# Mutations at the interface of a nanobody and a Campylobacter DUF1273 protein

The target was a DUF1273 domain-containing protein from Campylobacter.

Target sequence: MVIALTGHVKVKKALNKTTHPNIETNEEAFEVLEKLIIETINNNFHDNENLVFVSGMAKGADEIFALIAMKMKKKLILCIPNKISWHKSRGADRYDEILNYENVEIKEIKKDYNGGNFYYGYFARNQAMVDLIDDDGALLAFHRYDSGGVVDTIRRAKKANKKIIEF

Starting nanobody (numbered sequentially, not by an antibody scheme): QVQLVESGGGLVQAGGSLRLSCAASGFTFSLYRMHWYRQAPGKEREWVAAISPLGIFIHYADSVKGRFTISRDNAKNTVYLQMNSLKPEDTAVYYCNVEDLSSLAKPDNYWGQGTQVTVSA

Co-folded model of the target and the binder:
Amino acid sequence: MVIALTGHVKVKKALNKTTHPNIETNEEAFEVLEKLIIETINNNFHDNENLVFVSGMAKGADEIFALIAMKMKKKLILCIPNKISWHKSRGADRYDEILNYENVEIKEIKKDYNGGNFYYGYFARNQAMVDLIDDDGALLAFHRYDSGGVVDTIRRAKKANKKIIEF
Amino acid sequence: QVQLVESGGGLVQAGGSLRLSCAASGFTFSLYRMHWYRQAPGKEREWVAAISPLGIFIHYADSVKGRFTISRDNAKNTVYLQMNSLKPEDTAVYYCNVEDLSSLAKPDNYWGQGTQVTVSA
């Protein structure tokens, strides 16, 4: 079972606007998201010995999802836009810790574009994540407001007839 | 019925180490933040450490940072406190506690009996 996540970089903002208006710090928000993701997994994926996690390595929700996979001792696939050296300063705060996880598979997702827009690397990464979702898996969508990355990944998953679990 | 049972306390000389355990039952342990608190005689109960459901986020009181390590084993429904470089001021009864169970109907025995830690000079 392969599960991928799309979600907000600004986790506190997303929670404050919807279900948790009194969260004061980003760390409090990340702890709430940790619980929400675990609950979503437990409610939708029974007996998850074969669970595989796919993270895009962005800040916020992507990072929390990767850390959950590590703590659950599950296989983690990283879909990295462009290359690690480019994305590391732009992505997860605990990037090197996640890269050093023993059960990690790293996929640098490059789009060949002539002098091009680096946003194609992000879009190519989103598609690669969706492509990895199998028939028993799903896209977990932490979707609290419309943002380009979350909306793009949801659209790709719908087009590919992937199961989507919004939470 | 929520149960929290602390163990591993004892008498130790300053500079020594102890490992406390807290066995939990009656709730889905892996969904909840766990805490250690302590209470010295004649003092208010004070917070010591916290660990998030999977241990992604860990916090310590300033008085114990670098000396104490909180951990958990969700397969055993157990939270631990490794206490190193112990000082006489660490002498207290130590309690574990589960956060956010109040939304699930909080039992009166939310705190166990605790485990006594005594650090001699």

All structures and outcomes reported here were computed rather than measured.

## CDR1 and CDR2 against the target's helices

The first mutant carried L31→A in CDR1, where the binder's leucine rested against target I38 and E39. With this mutation in place, the nanobody was predicted to bind far worse than the starting design, which remained the incumbent. No reliable bound structure emerged. Alanine was probably too short to cover that patch of helix.

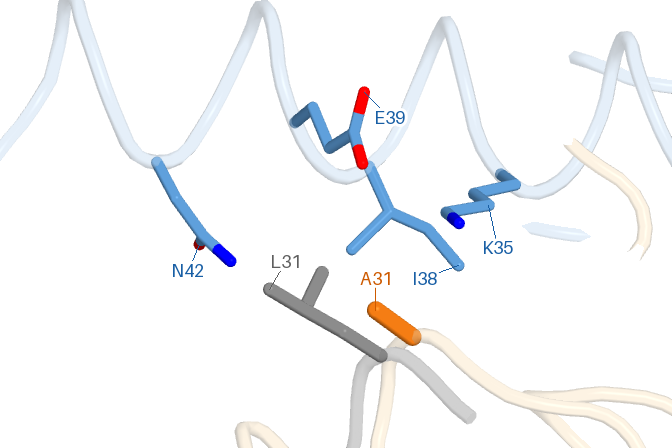
Binder L31→A beside target K35, I38, E39 and N42, with the old side chain in gray, the new one in orange and target residues in blue. The close-ups each come from a single predicted structure, whose polar contacts are dashed; the discussion ignores those that don't recur across predictions.

In CDR2, S52→L replaced a serine that hydrogen-bonded to target E34. Predicted affinity fell steeply, and serine was retained. The mutant could not be placed on the target with confidence. Leucine has no hydroxyl to offer a carboxylate, and its bulk may also have crowded this polar site.

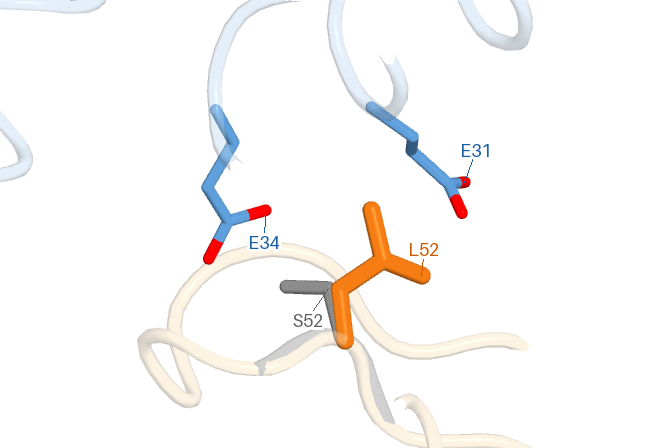
Binder S52→L near target E31 and E34, with the mutant superimposed on the earlier design's pose.

F57→H altered a CDR2 ring that lay against target E27, F30, E31 and I64. The variant was modelled as a far worse binder than the incumbent and was discarded. Its binding mode was uncertain. A smaller, more polar ring was presumably a poor partner for the hydrophobic F30 and I64 of the target.

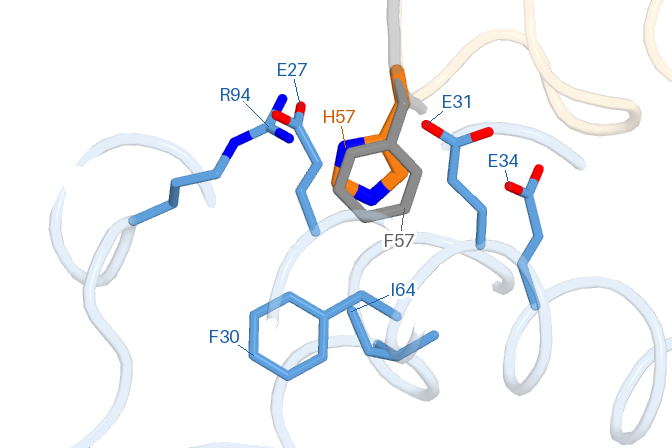
Binder F57→H among target E27, F30, E31, E34 and I64, with the mutant superimposed on the earlier design's pose.

## CDR3 near target K35

S102→L changed a CDR3 serine that had no consistent contact with the target. The mutation made for a better predicted binder, which became the incumbent. The new leucine packed against target K35 and L36, while binder L101 gained packing with that lysine and binder L31 gained a backbone hydrogen bond to it. Covering target L36 and the aliphatic stem of K35 likely added hydrophobic contact and helped seat the neighbouring residues.

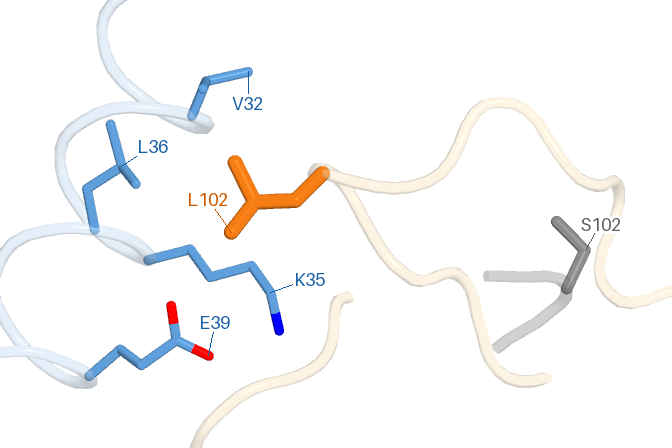
Binder S102→L beside target V32, K35, L36 and E39, with the old binder superimposed on the new pose.

At the adjacent position, L101→V shortened a side chain that touched target E31 and K35. The computed change in binding was a decrease, so the incumbent stood. Valine made no lasting contact with the target, suggesting that it lacked the necessary reach in this background.

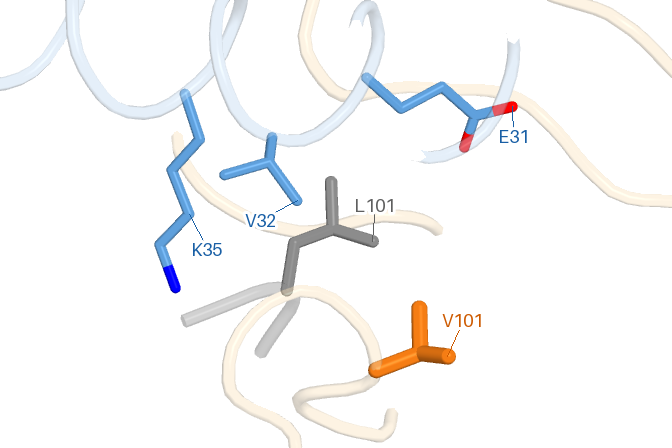
Binder L101→V with target E31, V32 and K35.

## CDR1 opposite target E31

R33→N replaced the CDR1 arginine that formed a salt bridge with target E31. With asparagine in place, the nanobody was expected to bind far worse, and the mutation was dropped. Modelling gave no dependable complex. A short, neutral amide cannot form the ion pair, whose loss was the likely cause.

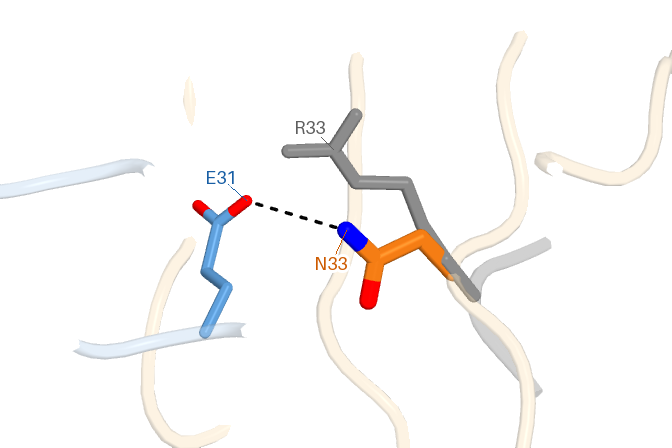
Binder R33→N opposite target E31.

R33→K exchanged the same salt-bridging arginine for lysine. Predicted affinity rose, and this mutant became the incumbent. Lysine preserved the bridge to target E31 and also packed against that residue. In CDR3, binder L102 gained a backbone hydrogen bond to target H20 and binder L104 came to rest on the same histidine, while binder S52 lost contact with target E31. The more compact cation may have satisfied the glutamate while letting the loops settle differently.

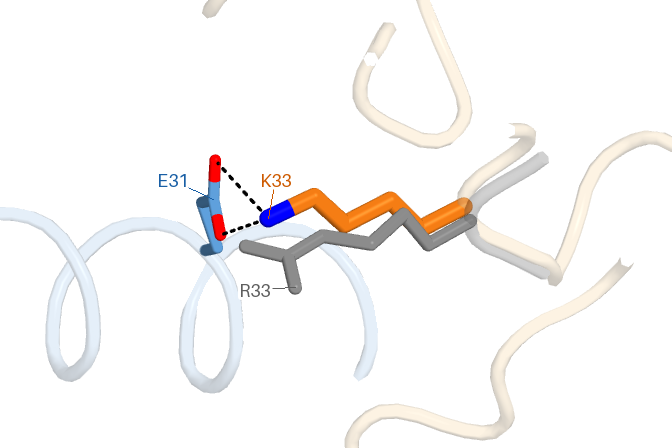
Binder R33→K opposite target E31.

## CDR2 and its neighbouring loops

The next mutant combined P53→L and G55→S in CDR2 with L101→V in CDR3. In the incumbent, P53 lay against target E34, G55 only grazed target E34 and K71, and L101 contacted target E31, V32 and K35. The variant was predicted to be a better binder than the incumbent, and all three mutations were carried forward.

Binder L53 now packed against target K35 and I38, S55 remained peripheral, and V101 kept the partners of the leucine it replaced. Binder F57 gained target E34 but lost E27 and I64, binder L104 reached target I23, and binder L31 lost target I38. Hydrophobic contact from the new leucine was a plausible contributor, although no mutation could be credited alone. The contacts of binder V101, absent when it was tried earlier, suggested that its fit depended on the surrounding sequence.

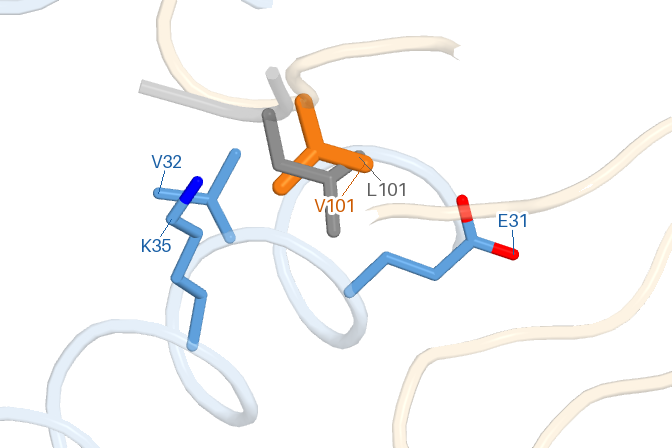
Binder L101→V with target E31, V32 and K35.

L53→N and S55→E in CDR2 were then combined with L104→S in CDR3. Binder L53 had covered target K35 and I38, S55 had skirted target E34 and K71, and L104 had touched target I23. Together the mutations made for a far worse predicted binder, and none was kept.

Binder N53 only brushed the helix, E55 stayed marginal, and S104 had no stable partner. Binder F57 traded target E34 for I64, and binder L102 regained its backbone hydrogen bond to target H20. Losing the packing of both leucines could explain the decline, as could placing an acid near target E34, but these effects were not separated.

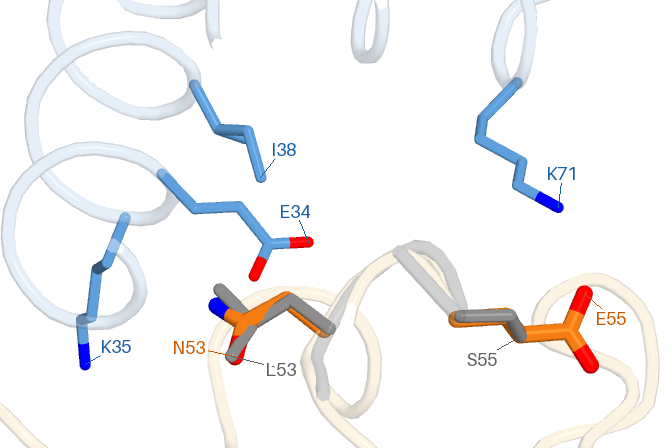
Binder L53→N and S55→E beside target E34, K35, I38 and K71.

Another mutant joined L31→E in CDR1 to S52→I and I56→V in CDR2. Binder L31 had made a backbone hydrogen bond to target K35, and S52 a hydrogen bond to target E34. Binder I56 had nestled among target E34, L67, I68 and K71, with a backbone hydrogen bond to R94. The computed effect was a large decrease in binding, leaving the incumbent unchanged. No trustworthy pose was obtained. Loss of the serine hydroxyl, a smaller hydrophobic side chain at position 56 and a new negative charge near target E39 were all possible causes.

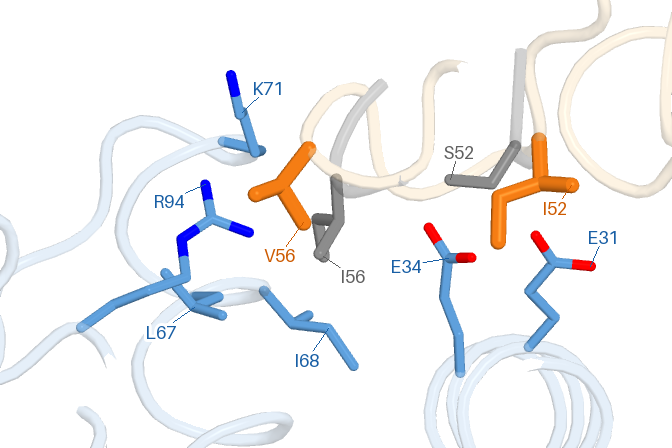
Binder I56→V and S52→I near target E31, E34, L67, I68, K71 and R94, with the mutant superimposed on the earlier design's pose.

L54→A and F57→W in CDR2 were tested with D100→Q in CDR3. Binder L54 had packed against target I38, I68 and K71 and made a backbone hydrogen bond to E34. Binder F57 had touched target F30, E31 and E34, and binder D100 had formed a salt bridge with target K35. With these mutations, the nanobody was predicted to bind far worse and was set aside. Its position on the target was unresolved. Alanine may have left a cavity, tryptophan may have been too large, and glutamine lacked the charge for a bridge, but the share of each was unknown.

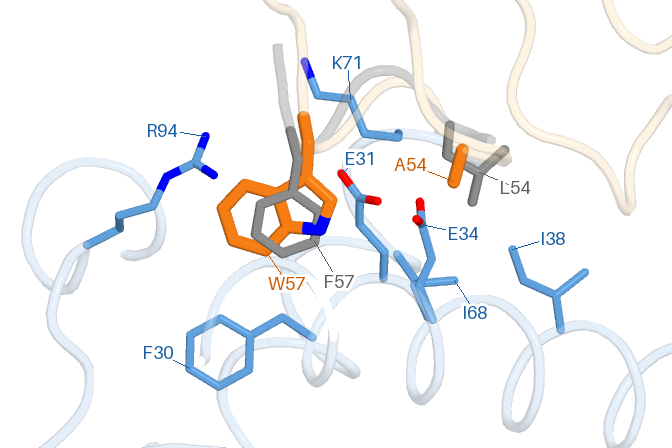
Binder F57→W and L54→A among target F30, E31, E34, I38, I68 and K71.

## CDR3 between the target's loop and helix

L104→I changed the branching of the CDR3 residue that touched I23 in a target loop. Predicted affinity held about steady, and the incumbent was kept. Isoleucine made no persistent target contact, and binder F57 lost its packing against target E34. Neither contact therefore appeared essential.

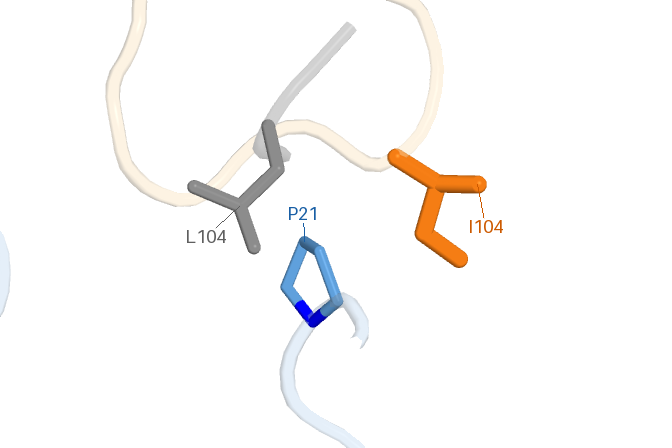
Binder L104→I near target P21, with the old binder superimposed on the new pose.

L102→M replaced the leucine lying against target K35 and L36. The variant was modelled as roughly as good a binder as the incumbent and was not adopted. Methionine retained those partners and extended to target H20 and V32, while binder L104 lost target I23. The site seemed to accept another flexible hydrophobic side chain, although wider contact brought no clear benefit.

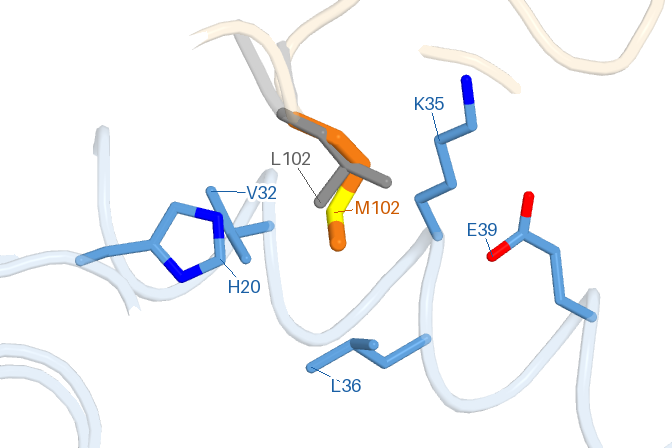
Binder L102→M among target H20, V32, K35, L36 and E39.

L102→P substituted the same leucine, again at its contact with target K35 and L36. This made for a far worse predicted binder, and leucine stayed. Proline did not engage the target steadily. Binder D100 also lost its salt bridge to target K35, and binder V101 lost target E31 and V32, although binder F57 gained target I64. Proline's constrained backbone probably distorted this stretch of CDR3, spreading the effect to its neighbours.

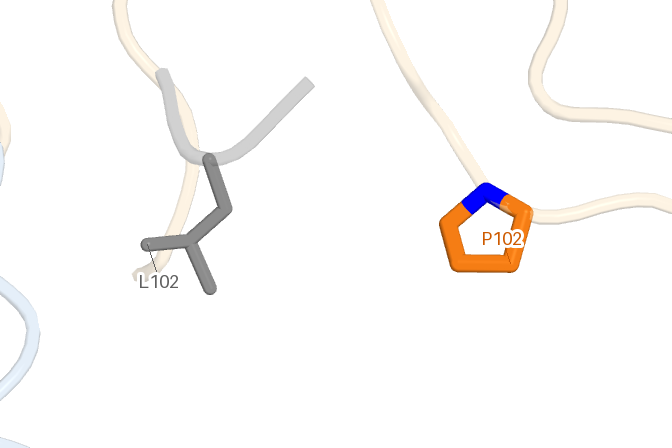
Binder L102→P, with the old binder superimposed on the new pose and no target residue near enough to be drawn.

## The helical face from target F30 to E39

In CDR1, L31→M replaced a leucine whose remaining contact was a backbone hydrogen bond to target K35. The computed change in binding was essentially none, and the incumbent remained. Methionine kept that bond and added packing against target K35, I38 and E39, while binder L104 lost target I23. Taken with the earlier alanine mutant, this suggested that a sizeable nonpolar residue suited position 31, with some freedom in shape.

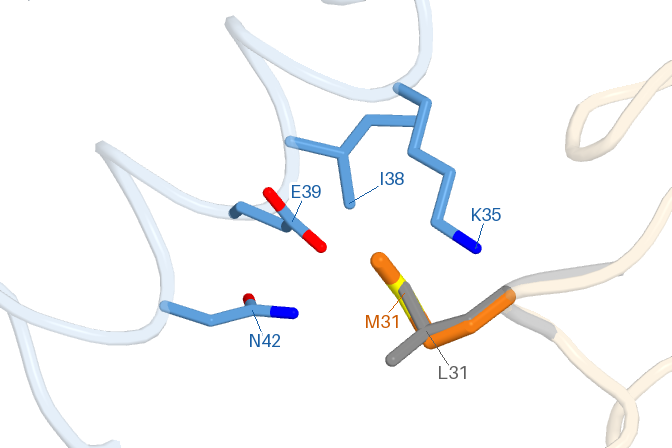
Binder L31→M beside target K35, I38, E39 and N42.

K33→R, L53→I and L102→K altered one residue in each CDR. Binder K33 had formed the salt bridge to target E31, L53 had contacted target K35 and I38, and L102 had contacted target K35 and L36. With all three in place, the nanobody was expected to bind far worse, and the set was rejected.

The contacts did not explain this result, since the old ones persisted. Binder I53 added target E34, binder S52 touched target E31, and binder K102 gained a salt bridge to target E39 and a backbone hydrogen bond to H20. Arginine had already been less favorable than lysine at position 33, and a charge beside target L36 may have been costly to desolvate, but neither effect was isolated here.

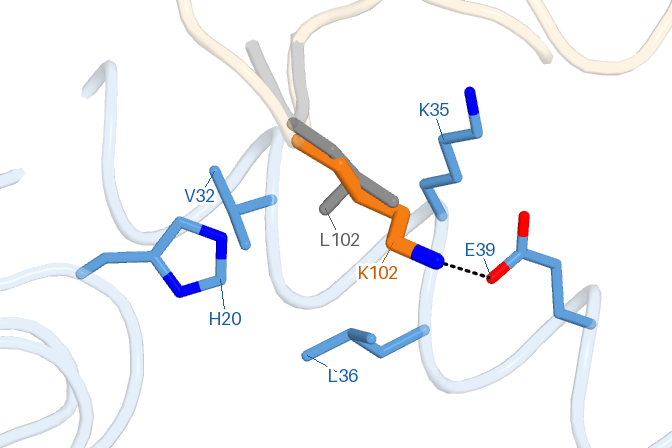
Binder L102→K among target H20, V32, K35, L36 and E39.

F57→K replaced the CDR2 ring that rested on target F30, E31 and E34. Predicted affinity dropped sharply, and phenylalanine was retained. The model found no convincing bound arrangement. As with histidine, the result suggested that this site depended on nonpolar packing despite the glutamates around it.

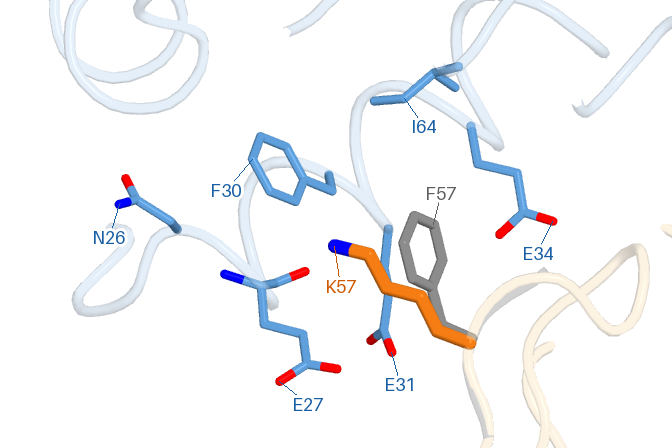
Binder F57→K near target E27, F30, E31, E34 and I64, with the mutant superimposed on the earlier design's pose.

## The whole interface

The best design carried R33→K, P53→L, G55→S, L101→V and S102→L. It was predicted to bind far better than the starting nanobody, and its interface was modelled with confidence.

Final sequence: QVQLVESGGGLVQAGGSLRLSCAASGFTFSLYKMHWYRQAPGKEREWVAAISLLSIFIHYADSVKGRFTISRDNAKNTVYLQMNSLKPEDTAVYYCNVEDVLSLAKPDNYWGQGTQVTVSA

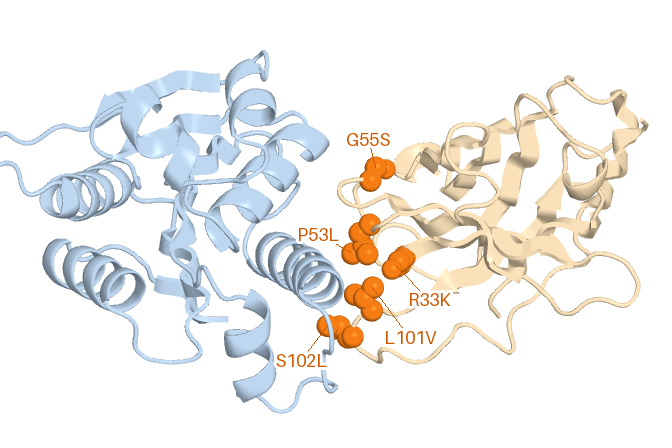
The final complex, with the target in pale blue, the binder in pale orange and side chains that differ from the start as orange spheres.

The predictions favored a binder that combined hydrophobic packing with specific polar partners for target E31, E34 and K35. On the binder, those partners were lysine at 33 in preference to arginine, a small hydrogen-bonding serine at 52, and aspartate at 100, although the last was never changed alone. Binder H59 also hydrogen-bonded to target E31 but was not varied.

The favored packing came from binder F57 against target F30, from leucine or methionine at binder 102 against target K35 and L36, and from binder L53, L54 and I56 across target I38, L67 and I68. Those last three binder positions were tested only in combinations. Binder position 31 accepted leucine or methionine, 104 accepted leucine or isoleucine, and valine at 101 depended on its background.

The predictions argued against alanine at binder position 31, a short neutral residue at 33, hydrophobic bulk at 52, polar or charged replacements at 57, and proline at 102. Extra contacts alone did not ensure better predicted binding, and even beside the target's acidic residues, the predictions favored keeping the binder's packing positions nonpolar.